# Redesigning a minibinder for a bacterial NadR/Ttd14 AAA domain-containing protein

Target sequence, possibly one domain of the full protein: MNPQSDNFFILTGGPGSGKTTLLSHLAGMGYHCMPEAGRAVIRQQERLGGAALPWNDKNAFARCMYEHDMAAYRRACAMTGLVFFDRGMIDVIAYLQLEQLPVPKCLQAAASRCRYHKTAFILPPWPQIYRNDHERRQDPPTAIATYKAMMKTYAQYGYTLVQVPCLPVAQRAAFILNEIAFRQTQEG

Starting binder, 66 residues in three helices: DRAYNRVMERIFRRLKREFGEDEALDNVWDLMAVARAFRRRNPGMSAADAEEDMYEELRDFMRRLQ

Predicted structure:
Amino acid sequence: MNPQSDNFFILTGGPGSGKTTLLSHLAGMGYHCMPEAGRAVIRQQERLGGAALPWNDKNAFARCMYEHDMAAYRRACAMTGLVFFDRGMIDVIAYLQLEQLPVPKCLQAAASRCRYHKTAFILPPWPQIYRNDHERRQDPPTAIATYKAMMKTYAQYGYTLVQVPCLPVAQRAAFILNEIAFRQTQEG
Amino acid sequence: DRAYNRVMERIFRRLKREFGEDEALDNVWDLMAVARAFRRRNPGMSAADAEEDMYEELRDFMRRLQ
């Protein structure tokens, strides 16, 4: 019997990638989908008047995201079947690295012990969104930097990222489900 | 820097009013990255001097996603 965590698949990606639409589509098909920690924490902190926000106490923000992801992981362990995660603990580590903040040892240990499926899915930014214009002040490498940081961090933690092609949402969902089915056949 | 924290809070409120809370929250990671890149390009600029220019860059980023 394979452990339930073999069914835990992270979806990650940047803005304009269609991640939210894809997760909503998968949820509409009846799959378990765990919400993004960052959004949940910001809403909670704003309701409570707390400082754990990305524009305020960044370390506290990362801790709250980590706690959210640990809780979601534990909830997923009690489920059956596929569970899709809208980002996960690896993304919290990537956030801290992007902010040039230390990654707590407890988070490193949790990310090493509480594993998702080794295959994670990444939705690249659509090329049209990041087209360069030399007269603009905005720096195009910035828009790519988050994507590259995610790839680096996932690799550091032993995950293989599979790029989801830029297709309509139903075809993206089918791609993900076919990749999962194929890999579960290969893994036994 | 507390001055930049207050500027970012004000900018985020403006973006929520203009684009809606859900849209702003969906993009918070990249909005913070754009702000960080702005600060790297403008070392030594005070938060007060940066606020409007930085807001315009974040707003332009959000408009591209529309």

The site on the target mixes nonpolar and charged surfaces. Binder helix 1 lies against the target's W55. Helix 2 runs past the target's R39, I42 and R43 and sets its own W29 among the target's R87, D91, Y95 and M150. Helices 2 and 3 both meet a target loop at P15.

All structures and binding outcomes here are computed predictions, not measurements. Each mutant is made from, and compared with, the best design so far, called the parent sequence. Replacements always refer to the binder.

## N5M and W29I

Q: Would you keep the mutant with N5M and W29I, or drop it?

A: Drop it; predicted binding suffers. In helix 2, the smaller I29 still touches the target's Y95 but trades R87, D91 and M150 for F61 and M65. In helix 1, M5 stays on the target's W55 and adds N56. Losing the broad tryptophan ring is a plausible cause, though the replacements are not tested separately.

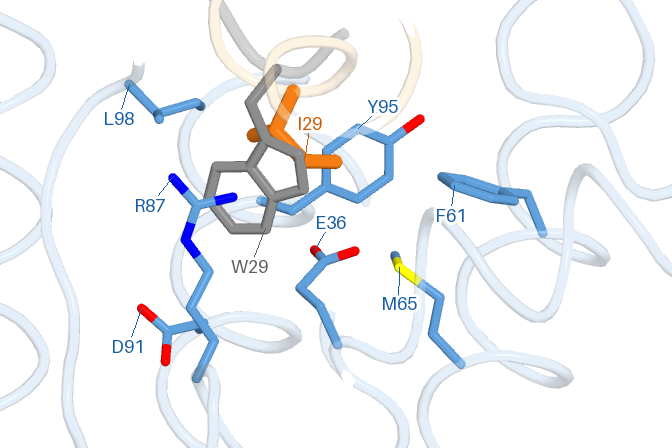
W29I near target F61, M65 and Y95, with the old side chain gray, the new one orange and target residues blue. These views use one predicted model apiece and draw its polar contacts as dashes; the text goes by what most predictions agree on, which may be fewer bonds.

## M8F

Q: With M8F, does the binder become less sticky toward the target?

A: No, it is predicted to be about equally sticky. Phenylalanine in helix 1 rests against the target's W55 as methionine does, so either nonpolar side chain seems to serve. The parent sequence stays.

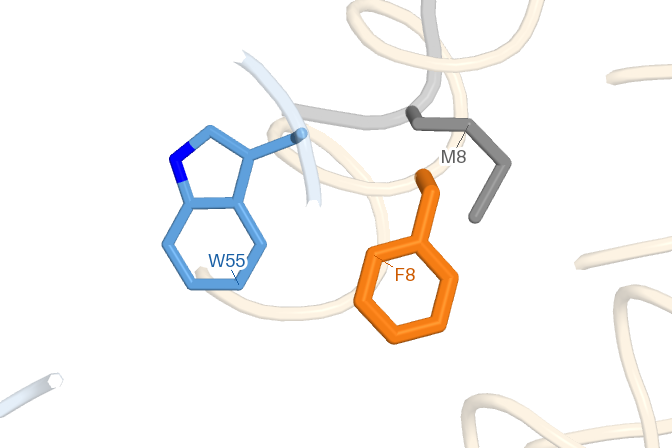
M8F beside target W55.

## N5D and K16R

Q: Do N5D and K16R push affinity up or down?

A: Neither direction, the prediction suggests. Binder D5 stays against the target's W55 and adds a salt bridge to its K58, while binder R16 preserves the bridge to target E46. Some packing on the target's W55 and M150 disappears elsewhere, perhaps offsetting the new charge pair. Neither replacement is adopted here.

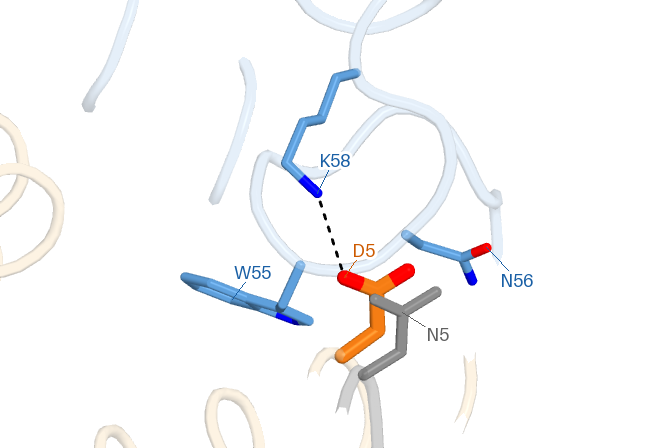
N5D with target W55, N56 and K58.

## W29A

Q: Is W29A one to keep or to drop?

A: Drop it; computed binding weakens. Alanine's methyl group makes no lasting contact where tryptophan spans the target's R87, D91, Y95 and M150. This lone replacement shows that the large side chain matters, probably because it fills the space between those residues.

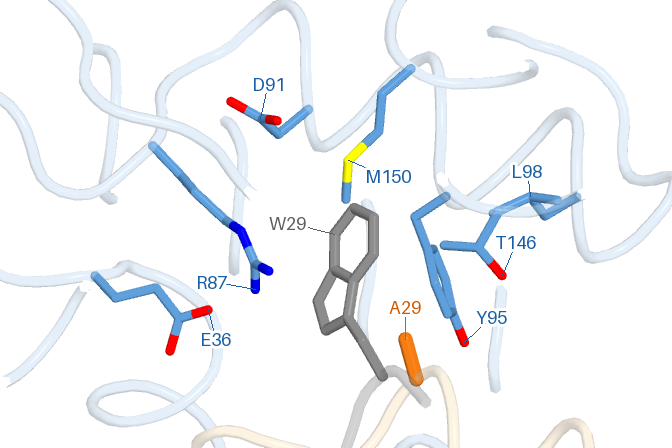
W29A among target R87, D91, Y95 and M150.

## W29K

Q: Does W29K make the binder less sticky?

A: Yes, it is modelled as less sticky. Lysine forms a salt bridge with the target's E36 and lies along its M65 and Y95, but also brings positive charge close to target R87. A flexible, charged chain appears to be a poor substitute for a flat ring here.

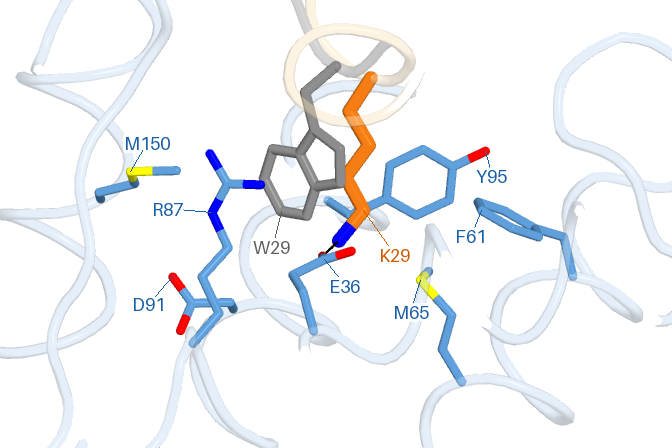
W29K with target E36, M65, R87 and Y95.

## N5L, W29S, M32Y and F61Y

Q: Which way do N5L, W29S, M32Y and F61Y move affinity?

A: Far down, by prediction. The mutant cannot be placed reliably on the target, so its contacts are unknown. In the parent sequence, N5 and M32 touch target W55, F61 touches target P15, and W29 sits beside target Y95. Shrinking W29 fits the earlier losses, but all three helices change and the blame cannot be divided.

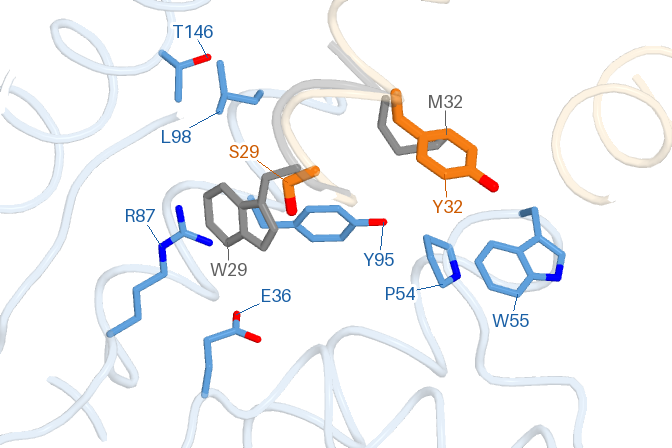
W29S and M32Y with target P54, W55, R87 and Y95.

## E21K

Q: Would you keep E21K or drop it?

A: Drop it; binding is expected to suffer. E21, in binder helix 2, sits near the target's similarly charged E46, so reversing its charge looks attractive. Yet lysine only grazes that residue, and the target's R39 loses both its salt bridge with binder D22 and its packing against binder L25. These indirect losses may outweigh any relief from repulsion.

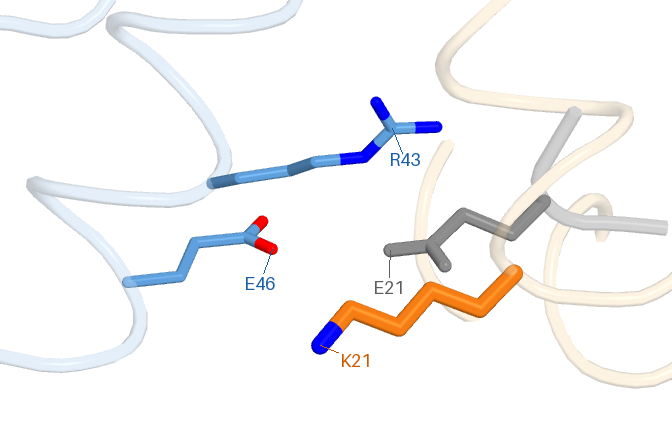
E21K near target R43 and E46.

## R13H

Q: With R13H, is the binder less sticky toward the target?

A: No, it is predicted to become stickier. Arginine at this helix 1 position has no stable partner on the target, whereas histidine hydrogen-bonds to target E46. The shorter, less flexible side chain may hold its polar group at a more suitable distance. Binder W29 also gains contact with target M65. R13H enters the parent sequence.

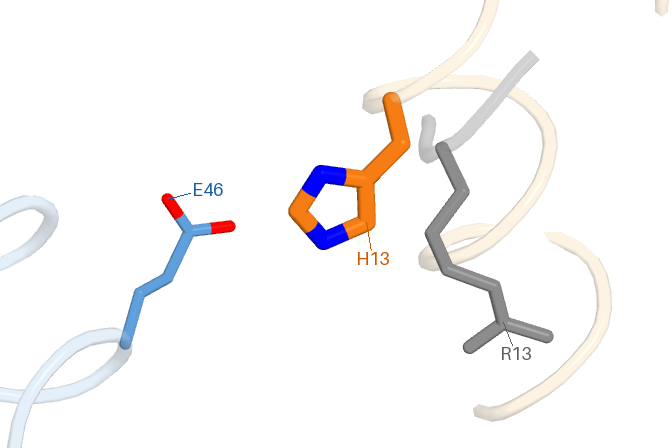
R13H beside target E46.

## F12H, L25F, D26A and N27Q

Q: In your opinion, do F12H, L25F, D26A and N27Q raise or lower affinity?

A: They lower predicted affinity sharply. In helix 2, A26 gives up a salt bridge to target R39 and a hydrogen bond to target T20, and Q27 loses a bond to the backbone of target G16. Binder H12 still meets target W55. The bulkier F25 extends to target E46, whose bond with binder H13 disappears. Lost polar contacts probably contribute, though no single replacement can be blamed.

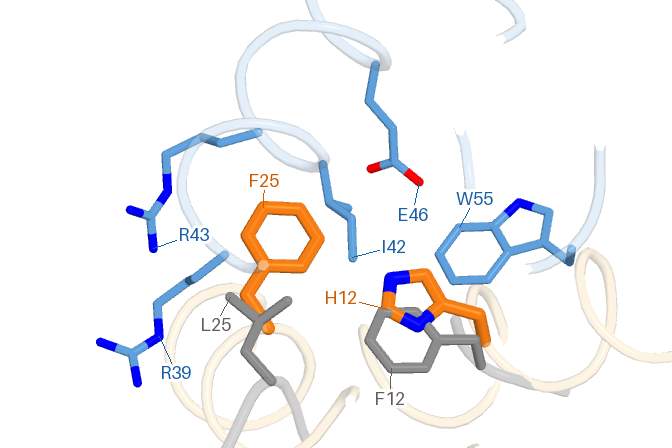
L25F and F12H with target R39, I42, R43, E46 and W55.

## N5D, M8F, F12Y and A37G

Q: Should the mutant with N5D, M8F, F12Y and A37G stay or go?

A: Keep it; modelled binding improves. Binder D5, F8 and Y12 all lie against the target's W55, and D5 pairs with target K58. In helix 2, G37 only brushes target T142, as alanine does. Binder W29 gains a hydrogen bond to target E36 while leaving M150, and binder M32 exchanges target W55 for Y95.

N5D and M8F each appear in earlier neutral mutants, so the gain may come from the other replacements or from the combination. All four join the parent sequence.

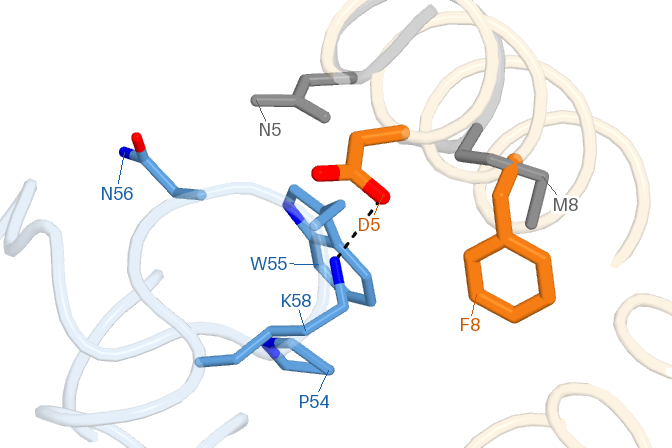
N5D and M8F with target P54, W55, N56 and K58.

## E9K, H13R, V28I and W29A

Q: Do E9K, H13R, V28I and W29A leave the binder less sticky?

A: Yes, less sticky in the prediction. Binder A29 scarcely reaches the target, and restoring R13 removes the hydrogen bond to target E46. Binder K9 still touches target W55, and I28 meets target R39 as well as I42. The earlier single replacements make positions 13 and 29 the likeliest causes.

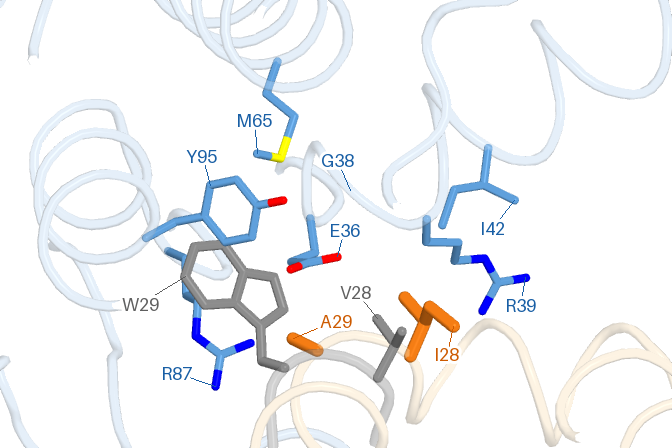
W29A and V28I with target E36, R39, I42, R87 and Y95.

## F8Y, D30F, R36A and R40Q

Q: Does affinity go up or down with F8Y, D30F, R36A and R40Q?

A: Computed affinity goes down a long way. Binder Y8 stays on target W55, and position 40 loses only a glancing contact. R36A removes a salt bridge to target E99 and packing on target L98. F30 spreads beyond the target's P15 to its G14, A143, T146 and M150, while neighbouring binder W29 loses its hydrogen bond to target E36. The lost bridge or crowding by the new ring could be responsible.

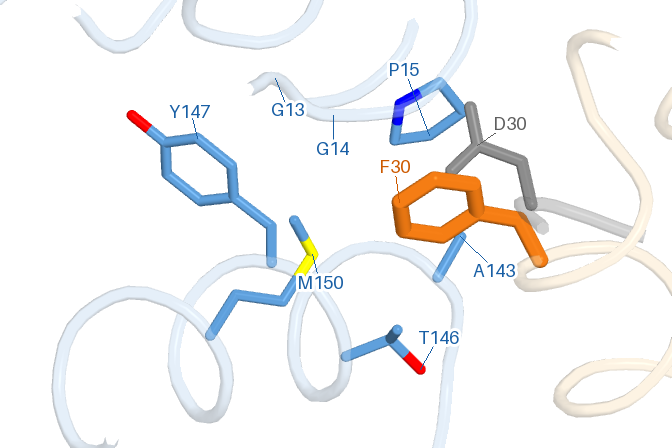
D30F among target G14, P15, A143, T146 and M150.

## E9K, D53L, Y55F and E56Q

Q: Would you keep or drop the combination of E9K, D53L, Y55F and E56Q?

A: Either way; predicted binding hardly shifts. Binder positions 53, 55 and 56, in helix 3, have no sustained contact with the target before or after, and position 9 stays against target W55. A new salt bridge from binder D30 to target R87 brings no evident benefit. The parent sequence stands.

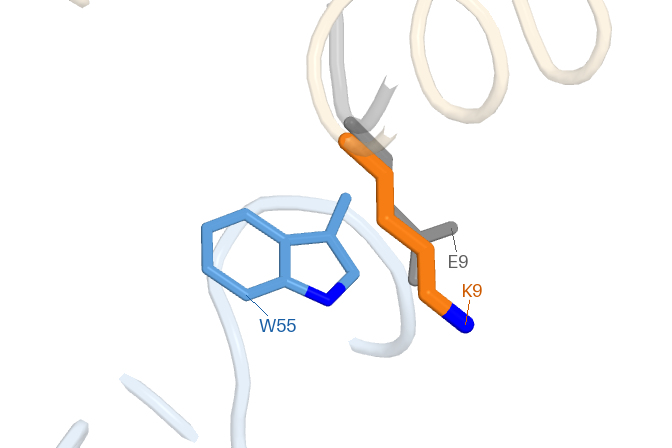
E9K beside target W55.

## E9R, K16Q, E21K and R64K

Q: Can you tell whether E9R, K16Q, E21K and R64K make the binder less sticky?

A: It is expected to be about as sticky, although it sits differently on the target. Binder R9 stays on target W55, and Q16 holds target E46 through a hydrogen bond in place of a salt bridge. Position 21 loses its bridge to target R43, and position 64 leaves target I129.

E21K is unfavorable alone in an earlier parent sequence, so its cost may depend on context or be offset here. None of these replacements is retained.

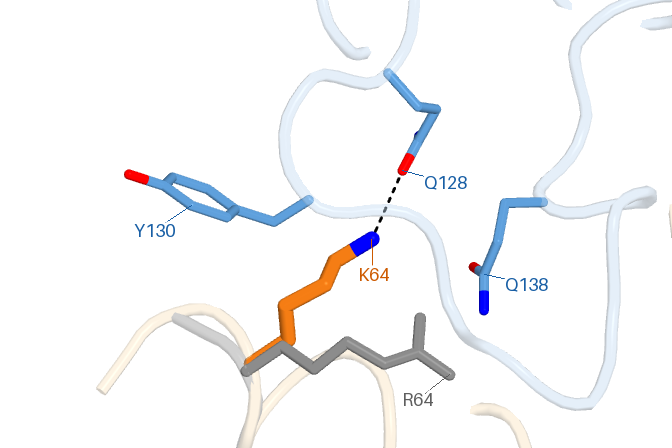
R64K near target Q128, Y130 and Q138, with the old binder laid onto the new pose.

## E9K

Q: Does E9K on its own push affinity up or down?

A: Neither, it seems from the prediction. Lysine and glutamate both rest against the target's W55, suggesting that this contact depends little on the charge at the tip. The parent sequence keeps E9.

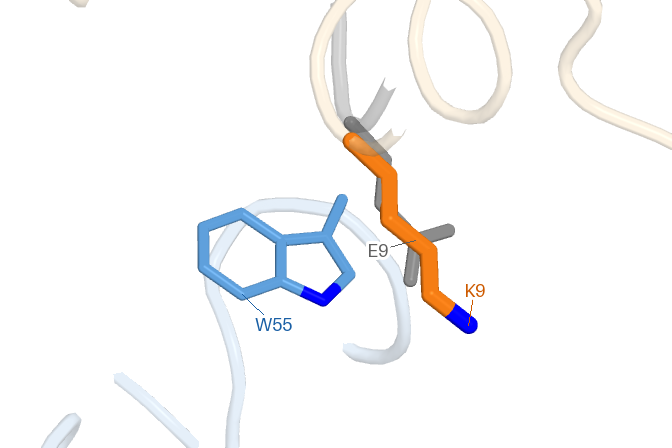
E9K next to target W55.

## E9D

Q: Would you hold on to E9D or let it go?

A: Either way; modelled binding is about the same. The shorter aspartate still touches the target's W55 and now hydrogen-bonds to it, but also approaches the negative charge of target E46. The binder shifts, and its D26 trades a salt bridge with target R39 for a backbone hydrogen bond. Gains and losses may cancel, and E9 stays.

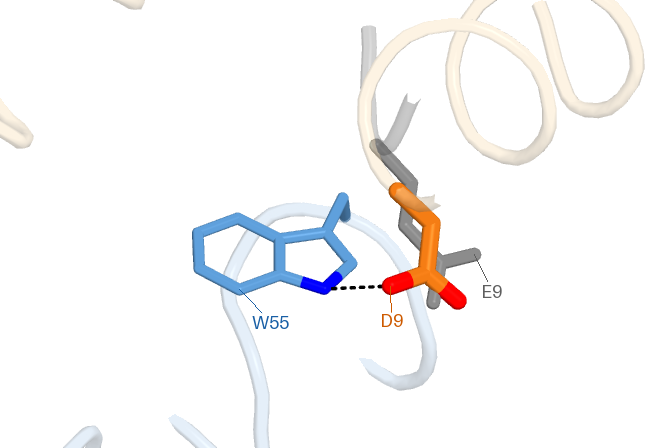
E9D beside target W55.

## V28I and V34I

Q: With V28I and V34I, does the binder lose stickiness?

A: No, it is computed to be stickier. Each replacement adds one carbon to a helix 2 side chain. I28 stays on the target's I42, while I34 reaches target P15, where valine makes no lasting contact. Binder W29 also regains target M150, although H13 leaves target W55. Snugger nonpolar packing is a reasonable explanation for the pair's effect, and both enter the parent sequence.

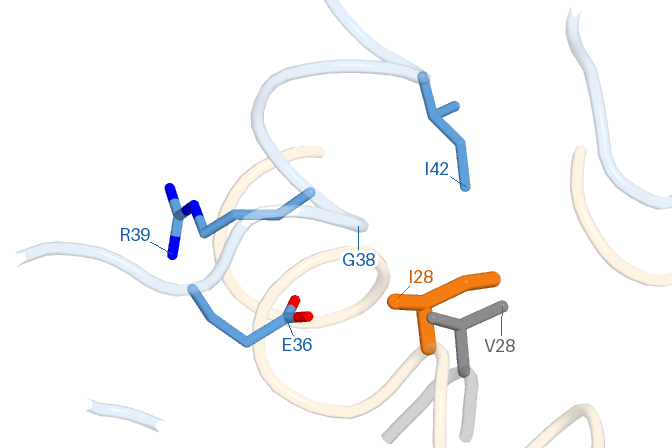
V28I with target E36, G38, R39 and I42.

## I11V

Q: Would you expect I11V to move affinity up or down?

A: Predicted affinity moves in neither direction. Neither side chain at this helix 1 position steadily engages the target, which probably explains why removing a carbon matters so little. I11 stays.

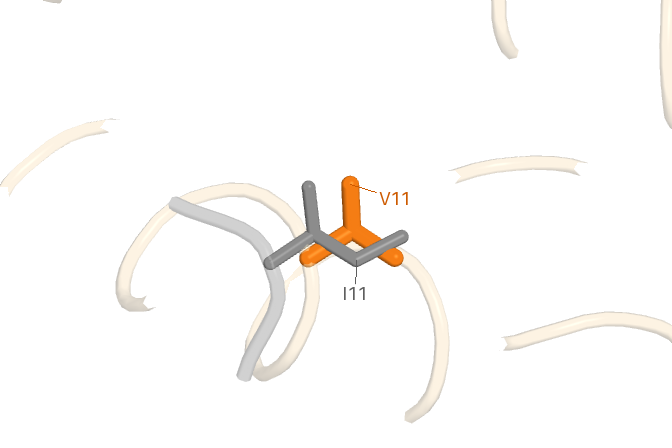
I11V, with no target residue close enough to be drawn.

## The resulting design

The best design carries N5D, M8F, F12Y, R13H, V28I, V34I and A37G. It is predicted to bind far better than the starting binder, and its interface is modelled with confidence.

Final sequence: DRAYDRVFERIYHRLKREFGEDEALDNIWDLMAIARGFRRRNPGMSAADAEEDMYEELRDFMRRLQ

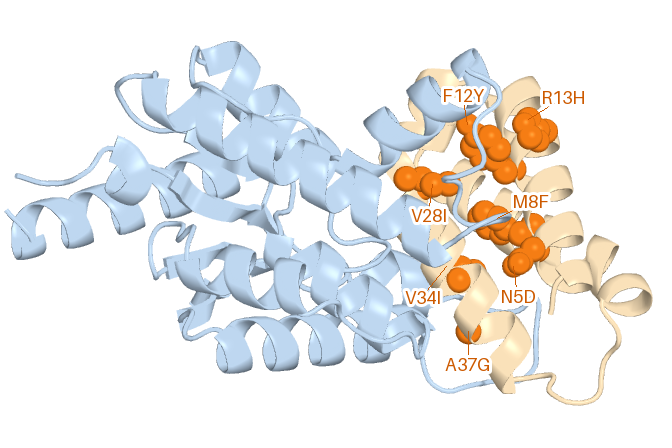
The whole final complex, with the target pale blue, the binder pale orange and side chains that differ from the start as orange spheres.

## What this target wants from a binder

The predictions most clearly favor tryptophan at binder position 29. Its ring packs among the target's M65, R87, D91, Y95 and M150 and hydrogen-bonds to target E36. Histidine at position 13, bonded to target E46, is the only gain traced to a single replacement.

The favored design also covers the target's nonpolar patches. Aromatic side chains at binder positions 8 and 12 meet target W55, L25 and I28 meet target I42, and I34 and F61 meet target P15. Complementary charges surround this packing: binder D5 pairs with target K58, D22 and D26 with target R39, K16 with target E46, and R36 with target E99. Support for these features comes largely from modelled contacts and combined replacements, so their individual worth is less certain.

The predictions tolerate either charge at binder position 9, as well as the replacements tried at 11, 53, 55 and 56. They argue against a smaller or charged residue at 29, and against reversing the charge at 21 merely because a like charge lies nearby. They also suggest avoiding added aromatic bulk at 25 or 30 together with loss of the salt bridges at 26 or 36, since both mutants that combine such changes are predicted to bind far worse.